Side-chain replacements in a minibinder against MraZ

The target was the transcriptional regulator MraZ from Flavobacteriaceae.

Target sequence: MTNLIGSYECKADAKGRVMLPVSLQEQLAAILKEGFVIKPSVHHECLELFPRAAFDKMMQRVLKKNRFHPKIDNFIRVLSAGVKPVSIDSTGRLQIPKTLVADAGISKEVTLIASGDRIEIWDTAKSAAVIEDSLPSFKELAAEIMGGFGDED

Starting binder sequence: SSSMSVEELKEIFAALIRELKKRGMNEEAAIAASNFREIMNAAKSDEELRRRLAFLIYSIALYLIRAAENQ

A model of the two together, with the target as the first chain:
């Protein structure tokens, strides 16, 4: 299942271990054995956590939509940069790789944003600064979503 | 100012919940509504409330965008 949704806050310990909130554990329960990958985000100062099948499907879709683009192979390499396998155990614990903890600047408080096929992992203090810069765009985004999803006028 | 009010964020949230339900994504709407109530109960300042509501809106908006791309 890749129907993840919600925004949550939790804590990372000194080693980068995160206990996922119960709601996310419930959403992930059926796919825990599938395995996961985690990578830096290309667009934001955060990490992206994917079920392995969801990551593979995303990569196949990108390649399929752009298979004749002359730079597609380089783009695939960039998207794959820093990808590391991870697991989430049956108690909902995730170990974030040490280098990615440092790269994302994760300290103690973590914001998890689940959306569709992935969970974004942010340092909470850093996320506050980024979202403040993005607030004016939310009206535009909502309008695009509403207009793009069946404007009946 | 570039900041949205808590009331504007609540209006956007309500609209996104209606869109989820319109598309038959009722489980997702229920999870998002429960998450909204958790945020309303837990936030200790308007700044925290605005931030957490904005991230919930972001989660739902991305969900709807990604669901549309998979059709």
């Amino acid at each position: 299942m890749t129907n993840l949704i919600g925004s949550y806050e939790c804590k990372a310990d000194a080693k980068g271990r995160v206990m996922l909130p119960v709601s996310l554990q419930e959403q992930l329960a059926a796919i825990l054995k599938e395995g996961f990958v985690i990578k830096p985000s290309v667009h934001h100062e955060c990490l992206e956590l994917f079920p392995r099948a969801a990551f593979d499907k995303m990569m196949q879709r990108v390649l399929k939509k752009n298979r004749f683009h002359p730079k597609i192979d380089n783009f695939i390499r960039v998207l794959s940069a820093g990808v590391k396998p991870v697991s989430i155990d049956s108690t909902g614990r995730l170990q974030i790789p040490k280098t990615l903890v440092a790269d994302a600047g994760i300290s103690k408080e973590v914001t998890l944003i689940a959306s569709g096929d992935r969970i974004e992992i942010w340092d909470t203090a850093k996320s506050a600064a980024v979202i403040e810069d993005s607030l004016p765009s939310f009206k535009e985004l909502a309008a695009e979503i509403m207009g793009g999803f069946g404007d009946e006028d | 100012s570039s900041s949205m009010s808590v009331e504007e964020l609540k209006e956007i949230f309500a609209a996104l919940i209606r869109e989820l339900k319109k598309r038959g994504m009722n489980e997702e709407a229920a999870i998002a509504a429960s998450n909204f109530r958790e945020i309303m109960n837990a936030a200790k300042s308007d700044e925290e409330l605005r931030r957490r509501l904005a991230f919930l809106i972001y989660s739902i908006a991305l969900y709807l965008i990604r669901a549309a791309e998979n059709q």

All structures described here, and every gain, loss or lack of change in binding, were computed rather than measured.

1. A15Y+S59L altered binder helices 1 and 3. A15 had grazed target M146, while S59 lay against target G6 and hydrogen-bonded to the backbone of G6 and A114. With these replacements, the binder was predicted to be a far looser partner. No reliable complex emerged. Leucine probably crowded the serine's site and could not supply its hydroxyl, although A15Y may have contributed.

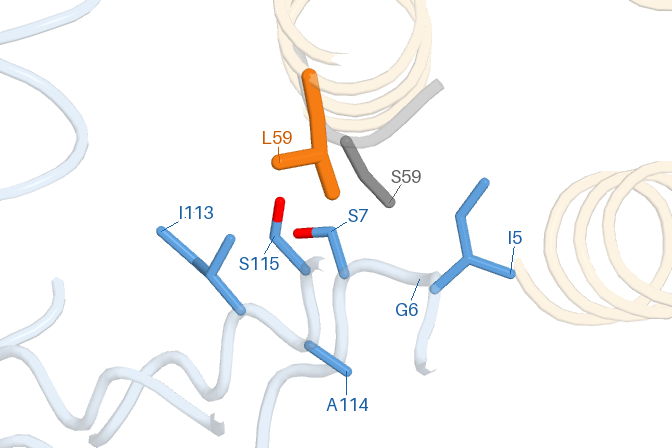
S59L near target G6, A114 and S115, with the old side chain gray, the new one orange and target residues blue. Each close-up shows one of several predicted models, with close polar atoms joined by dashes; the discussion ignores those that don't recur across predictions.

2. E8D+A15P was examined in helix 1, where E8 had formed a salt bridge with target K139 and A15 had little contact. Predicted binding was essentially unaffected. The shorter D8 lost the bridge and P15 rested on target M146, suggesting that the bridge was dispensable or its loss was offset.

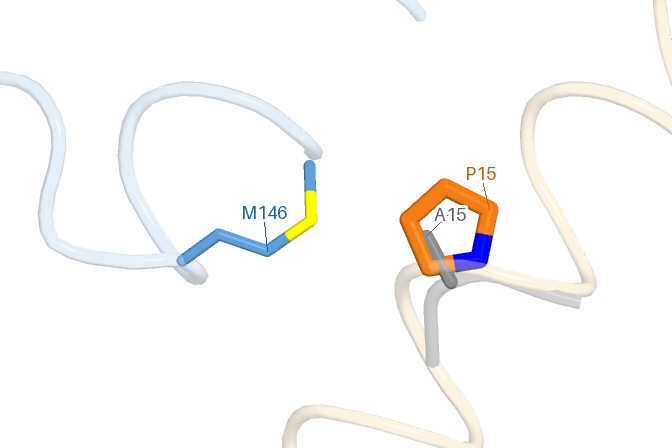
A15P beside target M146.

3. I60L replaced a helix 3 residue that lay against target I5. The change left predicted affinity about the same. Leucine kept the contact, so either of these similarly sized hydrophobic side chains appeared to serve.

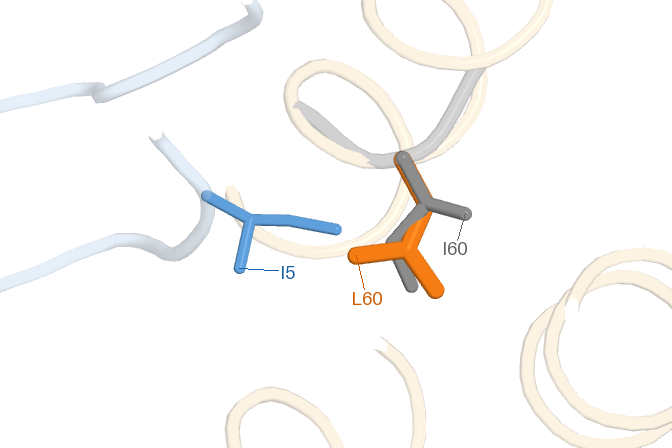
I60L beside target I5.

4. In N35D+A61L, the helix 2 residue N35 had hydrogen-bonded to the target S7 backbone and touched Y8, and A61 in helix 3 had met target L141. The variant was predicted to be a comparable partner. D35 retained the hydrogen bond but not the Y8 contact, while L61 reached target F138, L141 and A142. The wider hydrophobic contact brought no net gain.

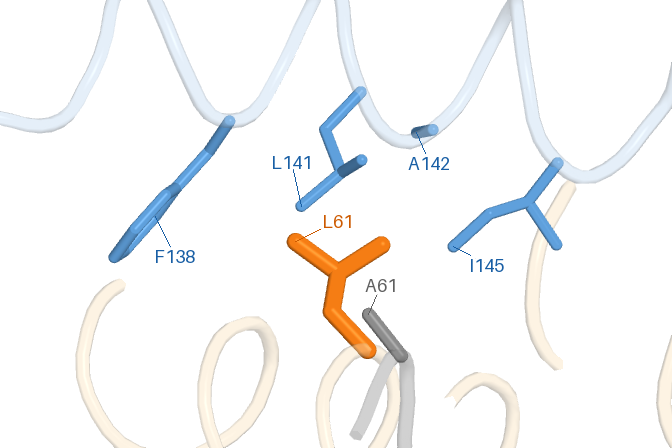
A61L among target F138, L141, A142 and I145.

5. R52K+S59E was examined in helix 3, where R52 had rested on target E9 and S59 had bonded to the target backbone. Predicted binding was greatly diminished, and no dependable pose was found. R52K was conservative, so the likelier cause was a longer, charged residue in the serine's confined site. Both variants that enlarged position 59 fared poorly, though neither isolated it.

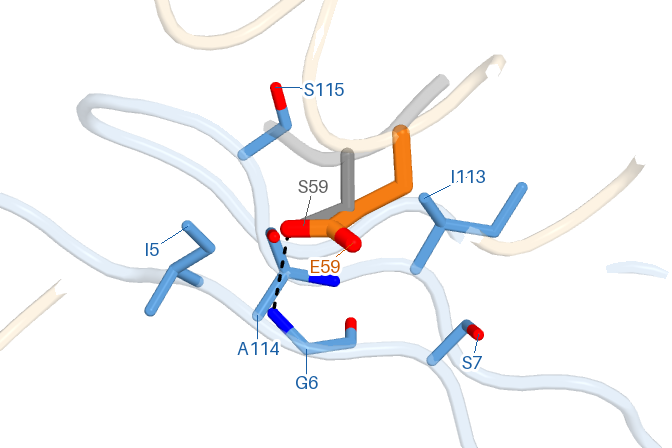
S59E near target G6, A114 and S115.

6. E38R reversed the charge of a helix 2 residue that only brushed target Y8. It did not appreciably alter predicted affinity. R38 found no lasting partner, consistent with a peripheral position indifferent to charge.

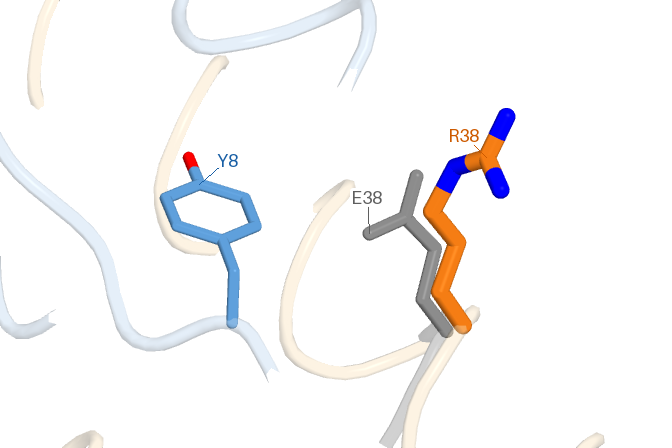
E38R near target Y8.

7. R23V replaced a helix 1 residue with no persistent target contact. The resulting binder was predicted to be a much looser partner and could not be placed with confidence. The contacts did not explain this; β-branched valine may have disturbed the end of the helix.

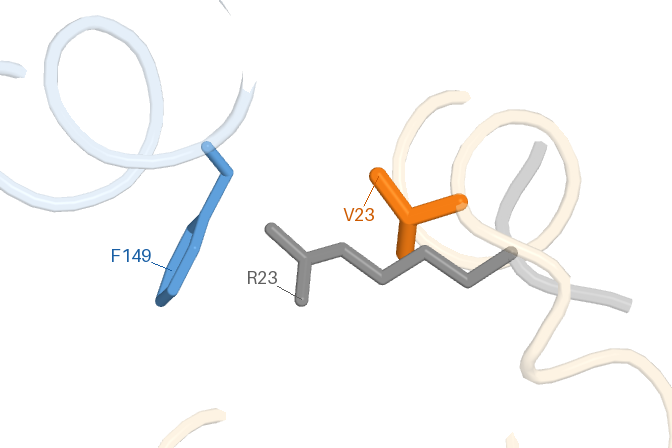
R23V near target F149, with the variant superposed on the reference pose.

8. R52H+A54E was examined in helix 3, where R52 had touched target E9 and A54 target F138. Modelled binding was largely unaffected. H52 added a hydrogen bond to target E9, and E54 lay against target L135 instead. Both sites seemed accommodating, although opposing effects could have cancelled.

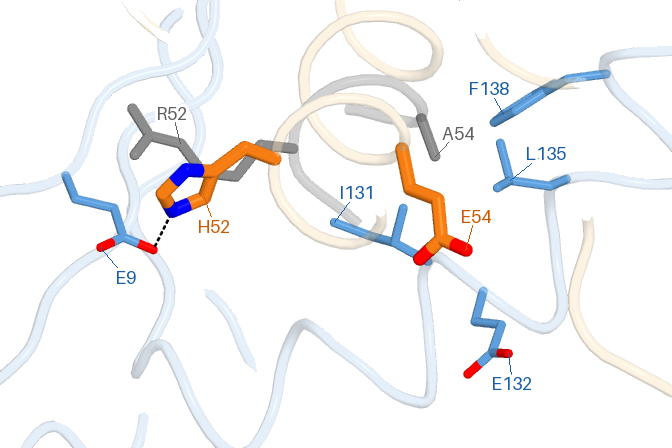
R52H+A54E with target E9, L135 and F138.

9. L64A shortened a helix 3 residue in marginal contact with target I145. The change decreased predicted affinity. A64 remained marginal, but the main chain at binder S59 and Y63 lost its hydrogen bonds to target S115. Because the S59 bond had also been lost without penalty in variant 2, weakened packing within the binder was another possible cause.

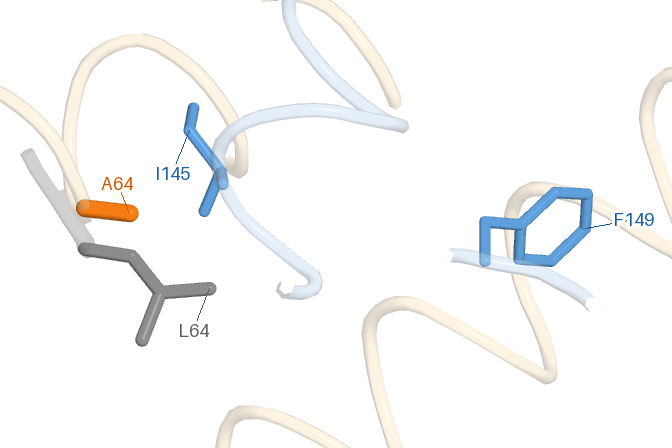
L64A near target I145 and F149.

10. N35F put an aromatic ring in place of the helix 2 amide that bonded to the target S7 backbone. The binder was predicted to become a far looser partner, with no credible bound arrangement. Unlike aspartate, phenylalanine could not keep that bond and was probably too bulky.

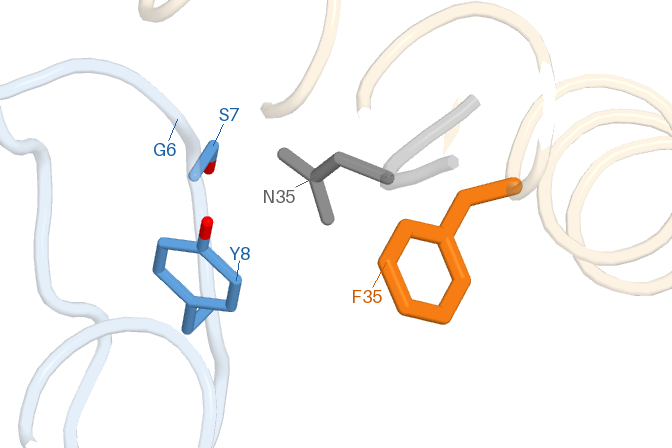
N35F near target G6, S7 and Y8, with the variant superposed on the reference pose.

11. N35Y+A68Y was examined, replacing the same asparagine and a helix 3 alanine that had no stable target contact. Predicted binding was sharply diminished. Y35 lay on target G6 and Y8 and hydrogen-bonded to Y8, but lost the S7 backbone bond; Y68 engaged no target residue steadily. Together with N35F, this suggested that position 35 needed a compact polar side chain, although A68Y was not tested separately.

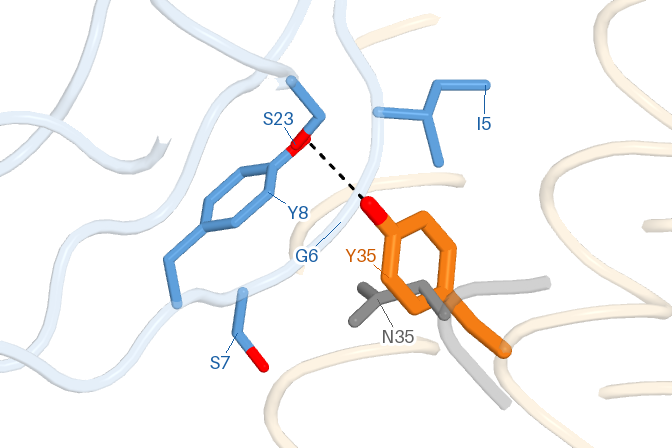
N35Y near target G6, S7 and Y8.

12. I39K replaced a helix 2 residue that scarcely reached target S7. The change increased predicted affinity, and this variant became the reference. K39 lay against target S7 and hydrogen-bonded to its backbone, probably because the long, amine-tipped side chain could reach a carbonyl that isoleucine could not satisfy. Elsewhere, target E9 lost both its salt bridge with binder R51 and its unfavorable proximity to binder E48.

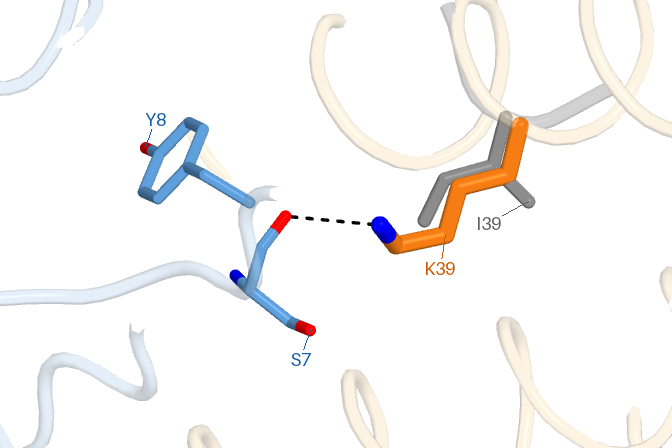
I39K beside target S7 and Y8.

13. E28K+Y58L altered helices 2 and 3. E28 had contacted target N3 and I5, while Y58 lay on target I113 and F138 and hydrogen-bonded to E120. The variant was predicted to be neither a tighter nor a looser partner than the I39K reference. K28 kept those contacts and added a bond to the target N3 backbone, whereas L58 only grazed target I113. A gain at one site may have masked a loss at the other.

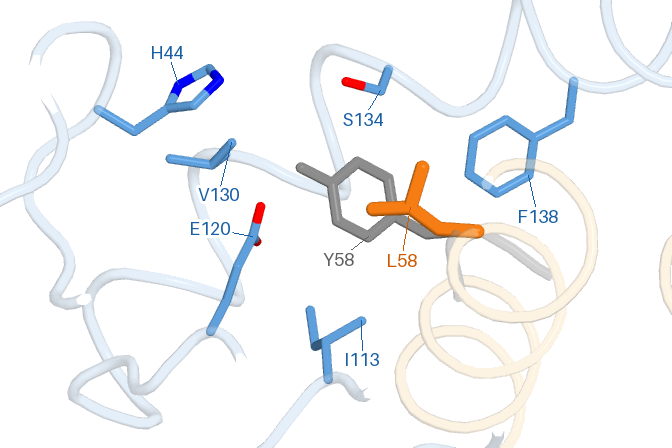
Y58L near target I113, E120 and F138.

14. E19I+F55T was examined next. E19 in helix 1 had skimmed target I145, and F55 in helix 3 had contacted target I113, S127 and I131. Predicted binding was enhanced, and both replacements joined I39K in the new reference. I19 lay across target A142, I145, M146 and F149, a hydrophobic surface better suited to isoleucine than glutamate. T55 hydrogen-bonded to target S7 and touched T111 and I131. Binder I57 and L62 also gained contacts with target L135 and F138, respectively, perhaps because the smaller threonine let helix 3 settle. Neither replacement could be credited alone.

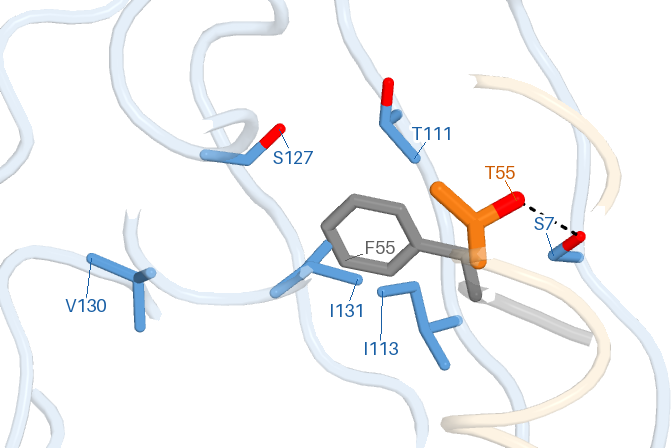
F55T among target S7, T111, I113 and I131.

15. I19V trimmed the helix 1 residue spanning target A142, I145, M146 and F149. The change made little difference to predicted affinity, and I19 was retained. Valine still met target I145 and M146, suggesting that partial coverage of this patch sufficed.

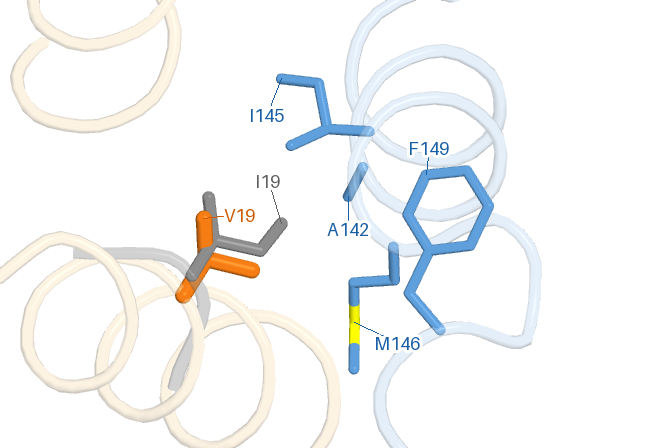
I19V with target A142, I145, M146 and F149.

16. E8R+R52Q replaced the helix 1 partner of target K139 and the helix 3 residue resting on target E9. The binder was predicted to remain an essentially unchanged partner. R8 placed a like charge near target K139, Q52 kept the E9 contact, and binder R51 regained its salt bridge to target E9. Neither original charge appeared essential, though compensation was possible.

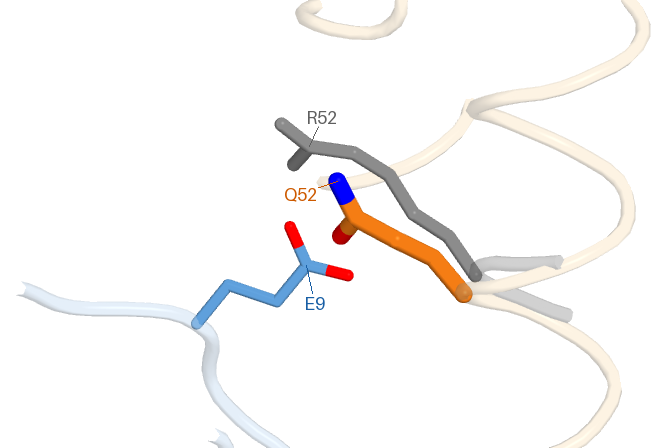
R52Q beside target E9.

The best design was variant 14, carrying E19I+I39K+F55T. It was predicted to bind far better than the starting binder, with a confidently modelled interface.

Final binder sequence: SSSMSVEELKEIFAALIRILKKRGMNEEAAIAASNFREKMNAAKSDEELRRRLATLIYSIALYLIRAAENQ

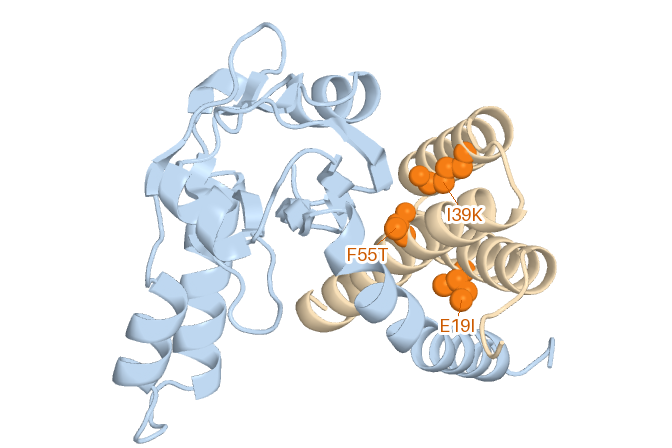
The final complex, with the target pale blue, the binder pale orange and side chains differing from the start as orange spheres.

Overall, the predictions favored polar side chains facing target G6 and S7: a small serine at binder position 59, asparagine or aspartate at 35, lysine at 39 and, in combination with I19, threonine at 55. They also favored hydrophobic coverage of the target surface from L135 to F149, supplied by binder I57, A61, L62, I65 and an isoleucine or valine at 19. Isoleucine or leucine at binder position 60 suited target I5. Charge mattered less at binder positions 8, 38 and 52. The predictions argued against aromatic rings at 35, larger residues at 59 (tested only in pairs), and the replacements R23V and L64A, even though R23 and L64 had little direct contact with the target.